A tryptophan on a surface loop is the landmark of this site on O-succinylbenzoic acid-CoA ligase from Staphylococcus. Beside it, the target's strands present a mixture of hydrophobic and charged side chains. The binder is a 120-residue nanobody, numbered sequentially along its chain rather than by an antibody scheme. Every structure here, and every gain or loss in binding, is computed rather than measured.

Target sequence: MVGENIYPYQIESIAKQYTTIEDALCIGIKDDVWGEVPCLYYVAQEEIQELDLKDYLEQHLAKYKVPKVYRRVQALPYTSTGKLQRNQFKS

Starting nanobody: QVQLQESGGGLVQAGGSLRLSCAASGSLDGIIAMGWYRQAPGKQRELVAAINYDGITAYANSVKGRFTISRDNAANTVYLQMNSLKPEDTAVYYCNVKRVVSIGRTEDYWGQGTQVTVSS

The tryptophan, target Trp34, is surrounded by the binder's Ala33, Ala50, Asn52, Ile56 and Ala58, from the first two binding loops, CDR1 and CDR2. The third loop, CDR3, lies across target Ile29, Tyr41 and Arg71. Salt bridges join binder Asp29, Asp54 and Lys98 to target Arg71, Lys68 and Asp31, respectively. All substitutions below are in the binder.

## Variant 1: V100L, G104P, T106V

In simulations of the complex, the variant with V100L, G104P and T106V is predicted to bind more favorably than the starting design. Like the valine before it, Leu100 contacts target Ile29, Tyr41 and Arg71, but its longer side chain also reaches Cys39 and Val69. Pro104 gives up the glycine's backbone hydrogen bond to target Tyr41, and Val106 only grazes target Ile29, where threonine rested.

Fuller hydrophobic packing by leucine is a plausible cause, although the three CDR3 substitutions cannot be judged separately. All three are carried forward.

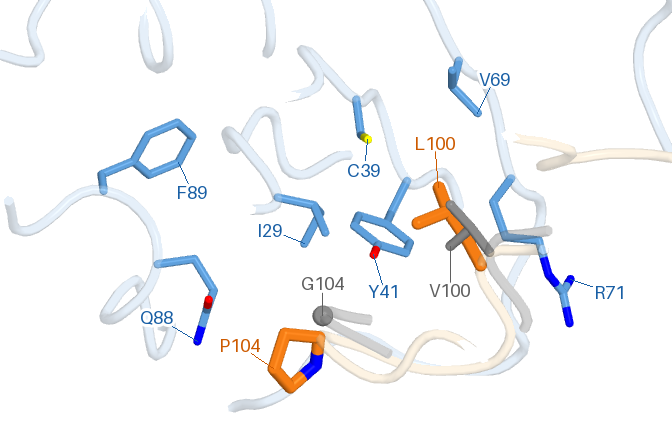
V100L and G104P near target Ile29, Cys39, Tyr41 and Phe89, with old side chains in gray, new ones in orange and target residues in blue. Throughout, dashed lines are the polar contacts of just the one model drawn; some don't hold up in repeat predictions, and the text doesn't count them.

## Variant 2: D29G, L100Y, I103G

Scoring D29G, L100Y and I103G together predicts much poorer binding than the best design so far. No reliable complex emerges, so we reason from the old contacts. The glycines remove Asp29's salt bridge to target Arg71 and Ile103's packing against target Leu25, Tyr41 and Pro77, while tyrosine may crowd the leucine's site.

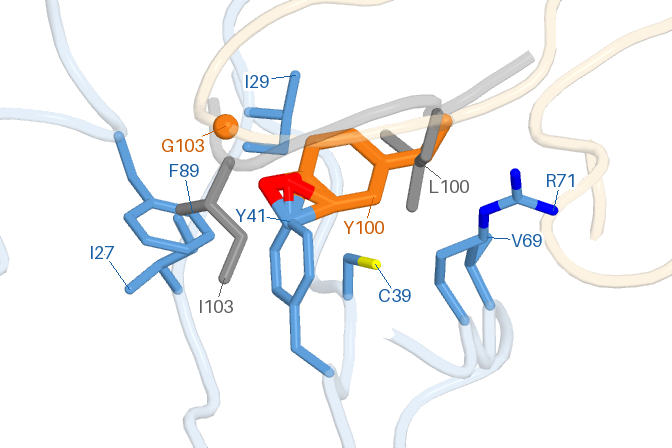
L100Y and I103G with target Ile27, Ile29, Tyr41, Arg71 and Phe89.

## Variant 3: R99Y, I103M

In the model, R99Y with I103M renders the binder far less sticky toward the target. Tyrosine removes a positive charge near target Arg71, which looks helpful on paper, and methionine keeps position 103 hydrophobic beside target Leu25, Tyr41 and Pro77. Yet the binder's placement becomes uncertain, and the old contacts do not explain why.

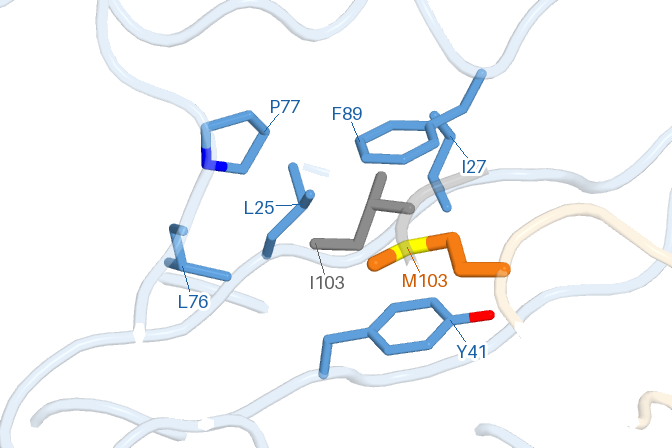
I103M with target Leu25, Tyr41, Pro77 and Phe89.

## Variant 4: Y53F, P104M

Scored against the target, Y53F with P104M shows a large loss in predicted affinity. In CDR2, Phe53 keeps the tyrosine's contacts with target Val37, Lys68 and Val69 and adds Pro38. Met104 reaches target Ile27, Ile29 and Phe89 and restores the backbone hydrogen bond to Tyr41, while binder Ile103 leaves target Leu25.

Added contacts evidently do not guarantee a better design. The cost may lie in losing the tyrosine hydroxyl or the proline's rigidity.

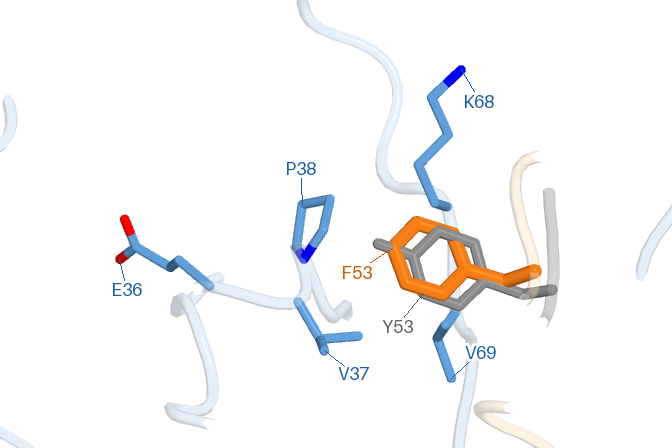
Y53F with target Val37, Pro38, Lys68 and Val69.

## Variant 5: N52L

Should the binder carry N52L, its affinity is predicted to fall sharply. Asn52 in CDR2 lies against target Trp34, and with leucine there the model finds no convincing arrangement. A greasier neighbor for tryptophan sounds attractive, but asparagine's flat, polar amide may fit the ring or support the loop in a way leucine cannot.

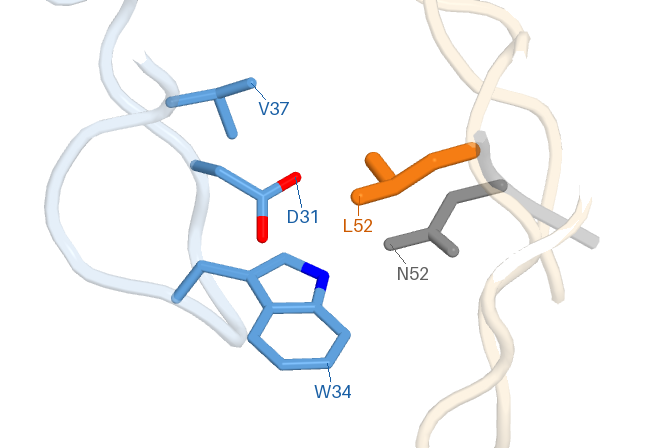
N52L with target Asp31, Trp34 and Val37.

## Variant 6: G30L, Y53T, L100R

In simulations, the variant with G30L, Y53T and L100R is predicted to bind far less favorably than the best design so far. Its position is unresolved, and each substitution is suspect. Leucine could distort CDR1 where Gly30 forms a backbone hydrogen bond with target Tyr70. Threonine covers less of target Val37, Lys68 and Val69 than a ring can, and arginine brings charge into Leu100's largely hydrophobic site.

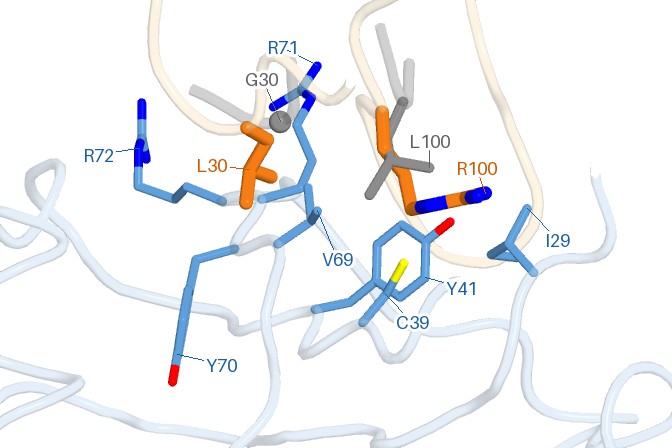
L100R and G30L laid onto the earlier design's pose, near target Cys39, Tyr41, Tyr70 and Arg71.

## Variant 7: L100Y

Scoring L100Y alone predicts much poorer binding. Leu100 fits among target Ile29, Cys39, Tyr41, Val69 and Arg71, whereas the tyrosine variant yields no dependable structure. The rigid ring and its hydroxyl are probably too bulky or too polar for this space. This substitution could account for variant 2 by itself, though that does not clear the two glycines.

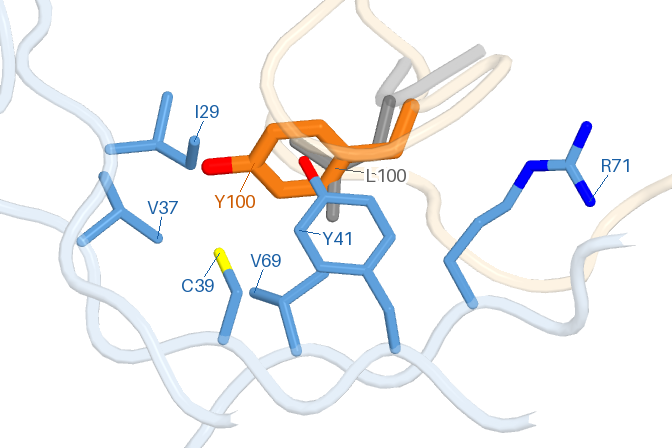
L100Y laid onto the earlier design's pose, among target Ile29, Cys39, Tyr41 and Val69.

## Variant 8: A33L, A58F, L100E

As modelled, A33L, A58F and L100E leave the binder far less sticky. Both alanines sit against target Trp34, so larger side chains may take up room that the indole needs. Glutamate at 100 would have to shed water to enter a mostly nonpolar site. Without a trustworthy complex, either explanation remains possible.

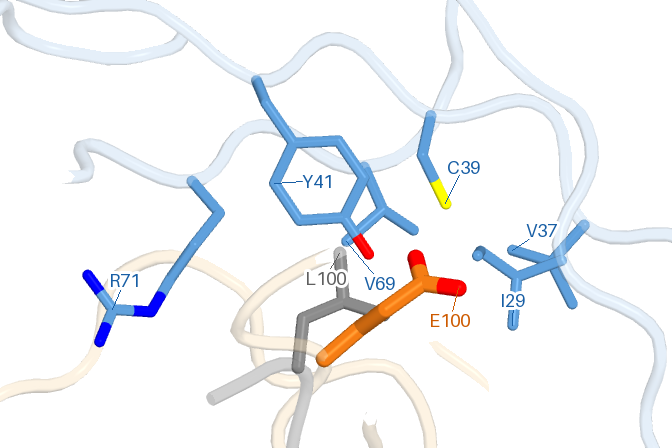
L100E laid onto the earlier design's pose, among target Ile29, Cys39, Val69 and Arg71.

## Variant 9: D54N

Variant D54N, scored against the target, shows a large loss in computed affinity. Asp54 in CDR2 rests against target Lys68 and forms a salt bridge with it, while the asparagine variant cannot be placed reliably. Because asparagine has nearly the same shape but is neutral, the negative charge is probably what matters.

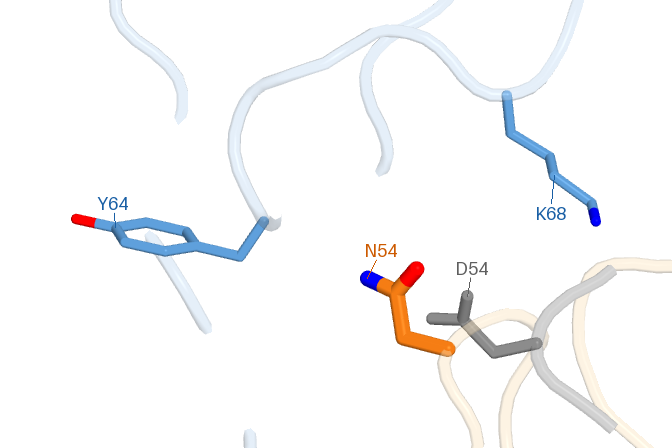
D54N with target Tyr64 and Lys68.

## Variant 10: V101E, D108N

Should the binder carry V101E and D108N, its affinity is expected to rise. Val101 meets target Arg71 through a backbone hydrogen bond, and Glu101 forms a salt bridge with it instead. Position 108, also in CDR3, has no lasting target contact before or after.

The charge pair is the visible change, but an indirect effect of Asn108 cannot be excluded. Both substitutions join the best design so far.

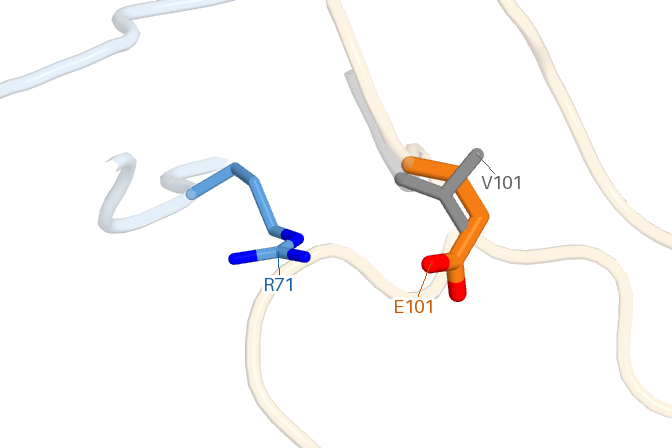
V101E with target Arg71.

## Variant 11: E101F

In simulations, the E101F variant is predicted to bind more favorably than the best design so far. The new salt bridge to target Arg71 disappears, and both Phe101 and Ile103 form backbone hydrogen bonds to target Tyr41. Pro104 settles against target Ile27 and Tyr41, while Ile103 gives up its packing against target Leu25 and Tyr41.

Position 101 therefore needs no negative charge. Since the phenyl ring shows no steady packing of its own on the target, the benefit may come from reseating CDR3. Phe101 is carried forward.

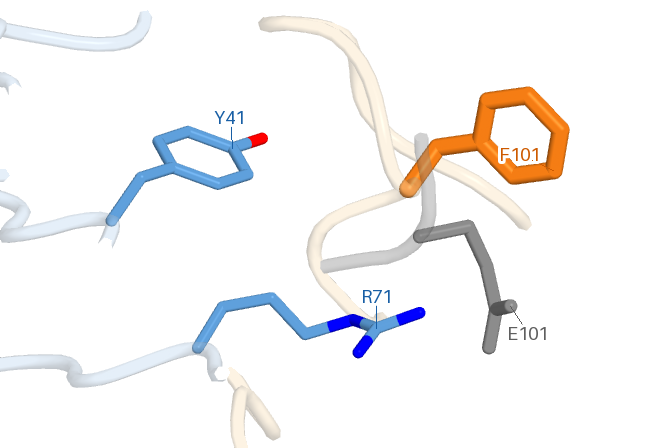
E101F with target Tyr41 and Arg71.

## Variant 12: N52S, A58K, L100F

Scoring N52S, A58K and L100F predicts much poorer binding, with no well-defined complex. Around target Trp34, serine shortens one contacting side chain and lysine makes another long and charged. Phenylalanine at 100 may crowd target Cys39 and Val69, as proposed for tyrosine, but its share of the loss is unknown.

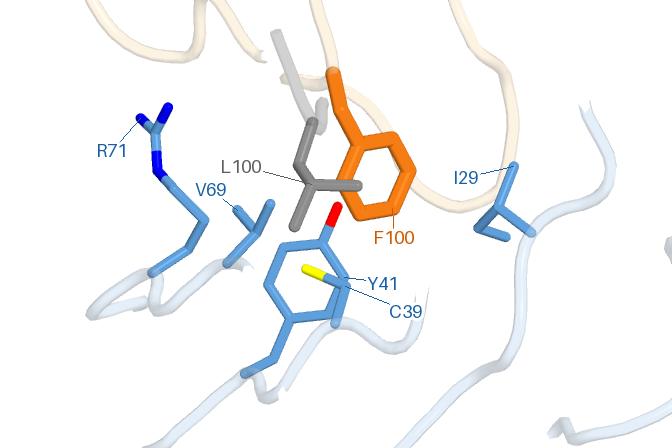
L100F with target Ile29, Cys39, Tyr41, Val69 and Arg71.

## Variant 13: Y53D, I103F

In the model, Y53D with I103F makes the binder far less sticky. Aspartate replaces the ring covering target Val37, Lys68 and Val69 with a small charged group, a poor partner for valines. Phenylalanine adds bulk where Ile103 meets target Phe89 and hydrogen-bonds to Tyr41. The predicted structure is too uncertain to show which matters more.

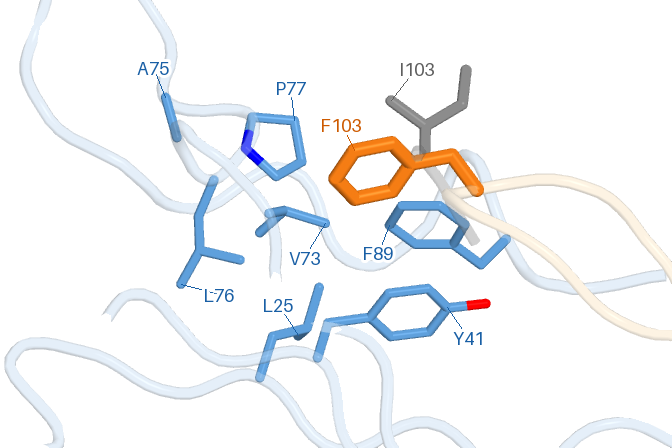
I103F with target Leu25, Tyr41, Pro77 and Phe89.

## Variant 14: A58I, S102Y

Scored against the target, A58I with S102Y gives a large drop in predicted affinity. Ile58 still contacts target Trp34, and Tyr102, like the serine, only brushes target Tyr41 and Val73. Elsewhere, binder Lys98 gains contact with target Val33 and Trp34, and binder Asp29 loses its packing against target Glu47. Isoleucine may nudge the tryptophan's loop, but these modest shifts do not clearly explain the loss.

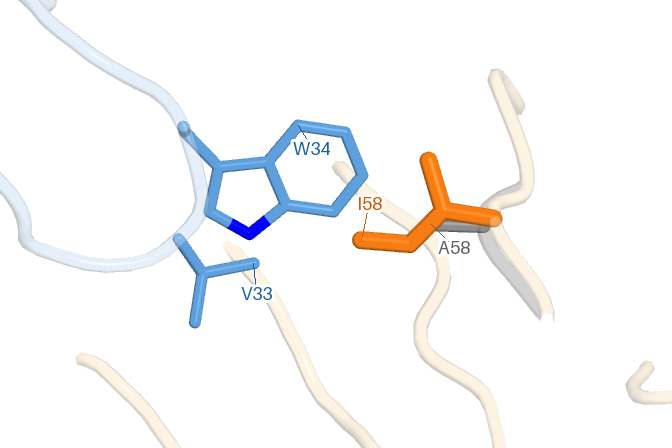
A58I with target Val33 and Trp34, the old binder laid onto the new pose.

## Variant 15: Y53L, I103F, R105E

If the binder carries Y53L, I103F and R105E, its modelled affinity falls steeply, and no credible binding arrangement is found. Leucine keeps position 53 hydrophobic but lacks the flat ring that lies on target Val37, Lys68 and Val69. Ile103 and Arg105 both contact target Phe89, with the arginine also reaching Ser91, so enlarging one and reversing the other's charge may unsettle this end of CDR3.

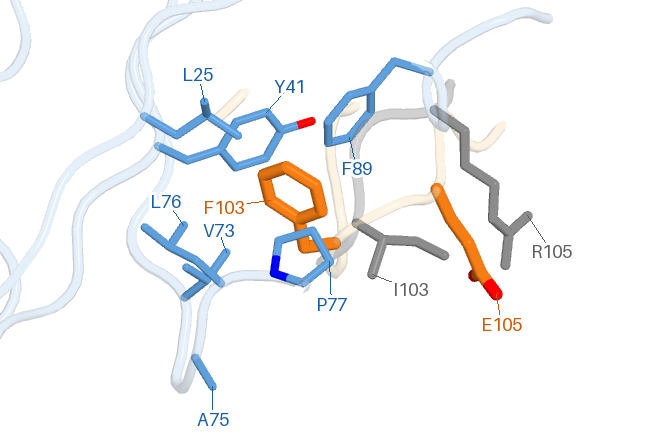
I103F and R105E with target Leu25, Tyr41, Pro77 and Phe89.

## Variant 16: N52F

In simulations, the N52F variant is predicted to bind far less favorably than the best design so far. One might expect phenylalanine to stack on target Trp34, where Asn52 rests, but the model cannot settle on a complex. Together with N52L, this suggests that the position suits a compact polar side chain better than a hydrophobic one.

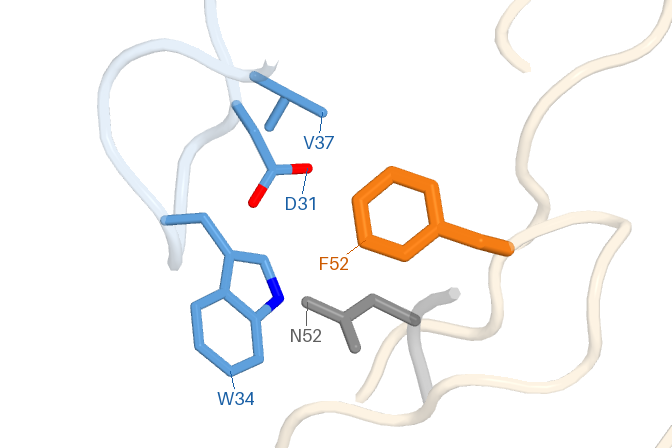
N52F with target Asp31, Trp34 and Val37.

## Variant 17: P104H

Scoring P104H predicts poorer binding. Pro104 by now nestles against target Ile27, Tyr41, Pro77 and Phe89, with a backbone hydrogen bond to Phe89. Of these, histidine keeps only Ile27, turning instead to target Asn87 and the backbone of Arg86.

The backbone hydrogen bond from Phe101 to target Tyr41 passes to binder Ser102. Ile103 regains packing against target Leu25 and Tyr41, and Lys98 loses packing against target Asp31. Proline probably serves both as a compact hydrophobic contact and as a brace for the loop.

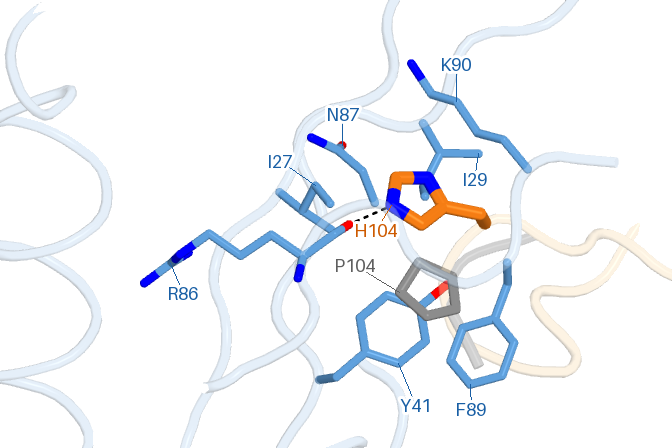
P104H with target Ile27, Tyr41, Arg86, Asn87 and Phe89.

## Variant 18: Y53K, A58T

As modelled, Y53K with A58T renders the binder much less sticky, and its orientation is left in doubt. Lysine removes the aromatic contact at 53 and would put a positive charge beside target Lys68. Threonine adds a branched, polar group where Ala58 fits against target Trp34. Either could be costly.

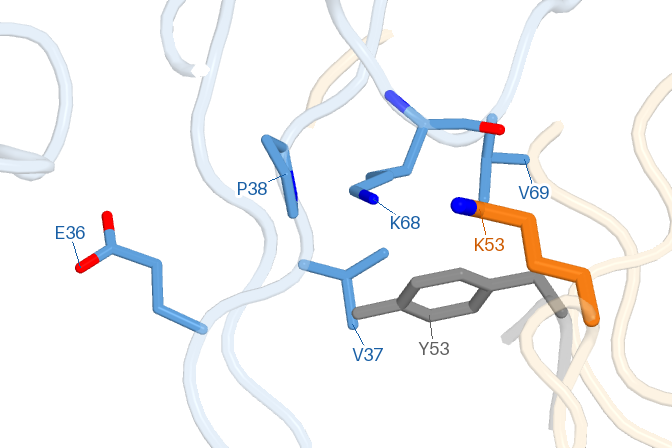
Y53K laid onto the earlier design's pose, near target Val37, Lys68 and Val69.

## Variant 19: D29G, S102H, P104S

Scored against the target, the variant with D29G, S102H and P104S shows a large loss in predicted affinity. Gly29 loses the salt bridge to target Arg71 and the hydrogen bond to Arg72, while His102 only skims target Tyr41. Ser104 contacts target Phe89 and hydrogen-bonds to Tyr41, but lacks proline's broader packing.

Binder Phe101 and Ile103 both lose their backbone hydrogen bonds to target Tyr41, although Ile103 gains packing nearby. Weakened anchoring of both CDR1 and CDR3 is a reasonable reading.

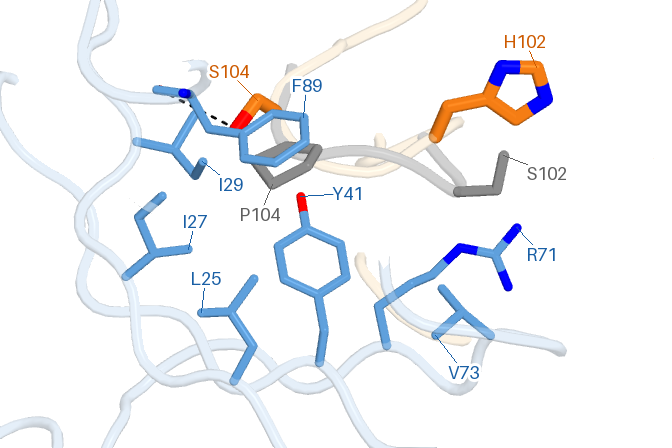
P104S and S102H with target Ile27, Tyr41, Arg71 and Phe89.

## The final design

The best design overall is variant 11, which differs from the start by V100L, V101F, G104P, T106V and D108N, all in CDR3. It is predicted to bind far better than the starting nanobody, and its interface is modelled with confidence.

Final sequence: QVQLQESGGGLVQAGGSLRLSCAASGSLDGIIAMGWYRQAPGKQRELVAAINYDGITAYANSVKGRFTISRDNAANTVYLQMNSLKPEDTAVYYCNVKRLFSIPRVENYWGQGTQVTVSS

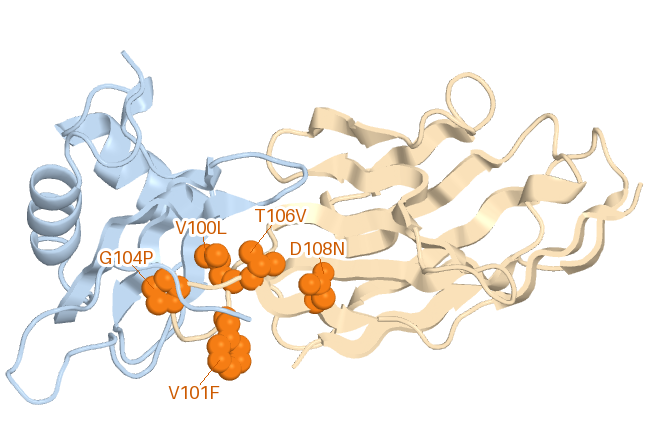
The whole final complex, with the target in pale blue, the binder in pale orange and the side chains that differ from the start as orange spheres.

## What this target wants

In CDR3, the predictions favor a medium-sized aliphatic side chain at 100, where leucine fits among target Ile29, Cys39, Tyr41 and Val69. Tyrosine there is disfavored on its own, and phenylalanine and charged residues appear only in losing combinations. They also favor proline at 104 and phenylalanine at 101, in a loop whose backbone hydrogen-bonds to target Tyr41.

Around target Trp34, the predictions favor keeping the binder's compact Asn52 and avoiding hydrophobic replacements. Opposite target Lys68, they favor the negative charge of Asp54. The case for the binder's small Ala33 and Ala58, aromatic Tyr53, acidic Asp29 and branched Ile103 is less direct, since each changes only alongside other substitutions. Overall, the models favor a close fit: avoid extra bulk beside the tryptophan, keep charge out of the hydrophobic patch, and preserve the salt bridge to the target's Lys68.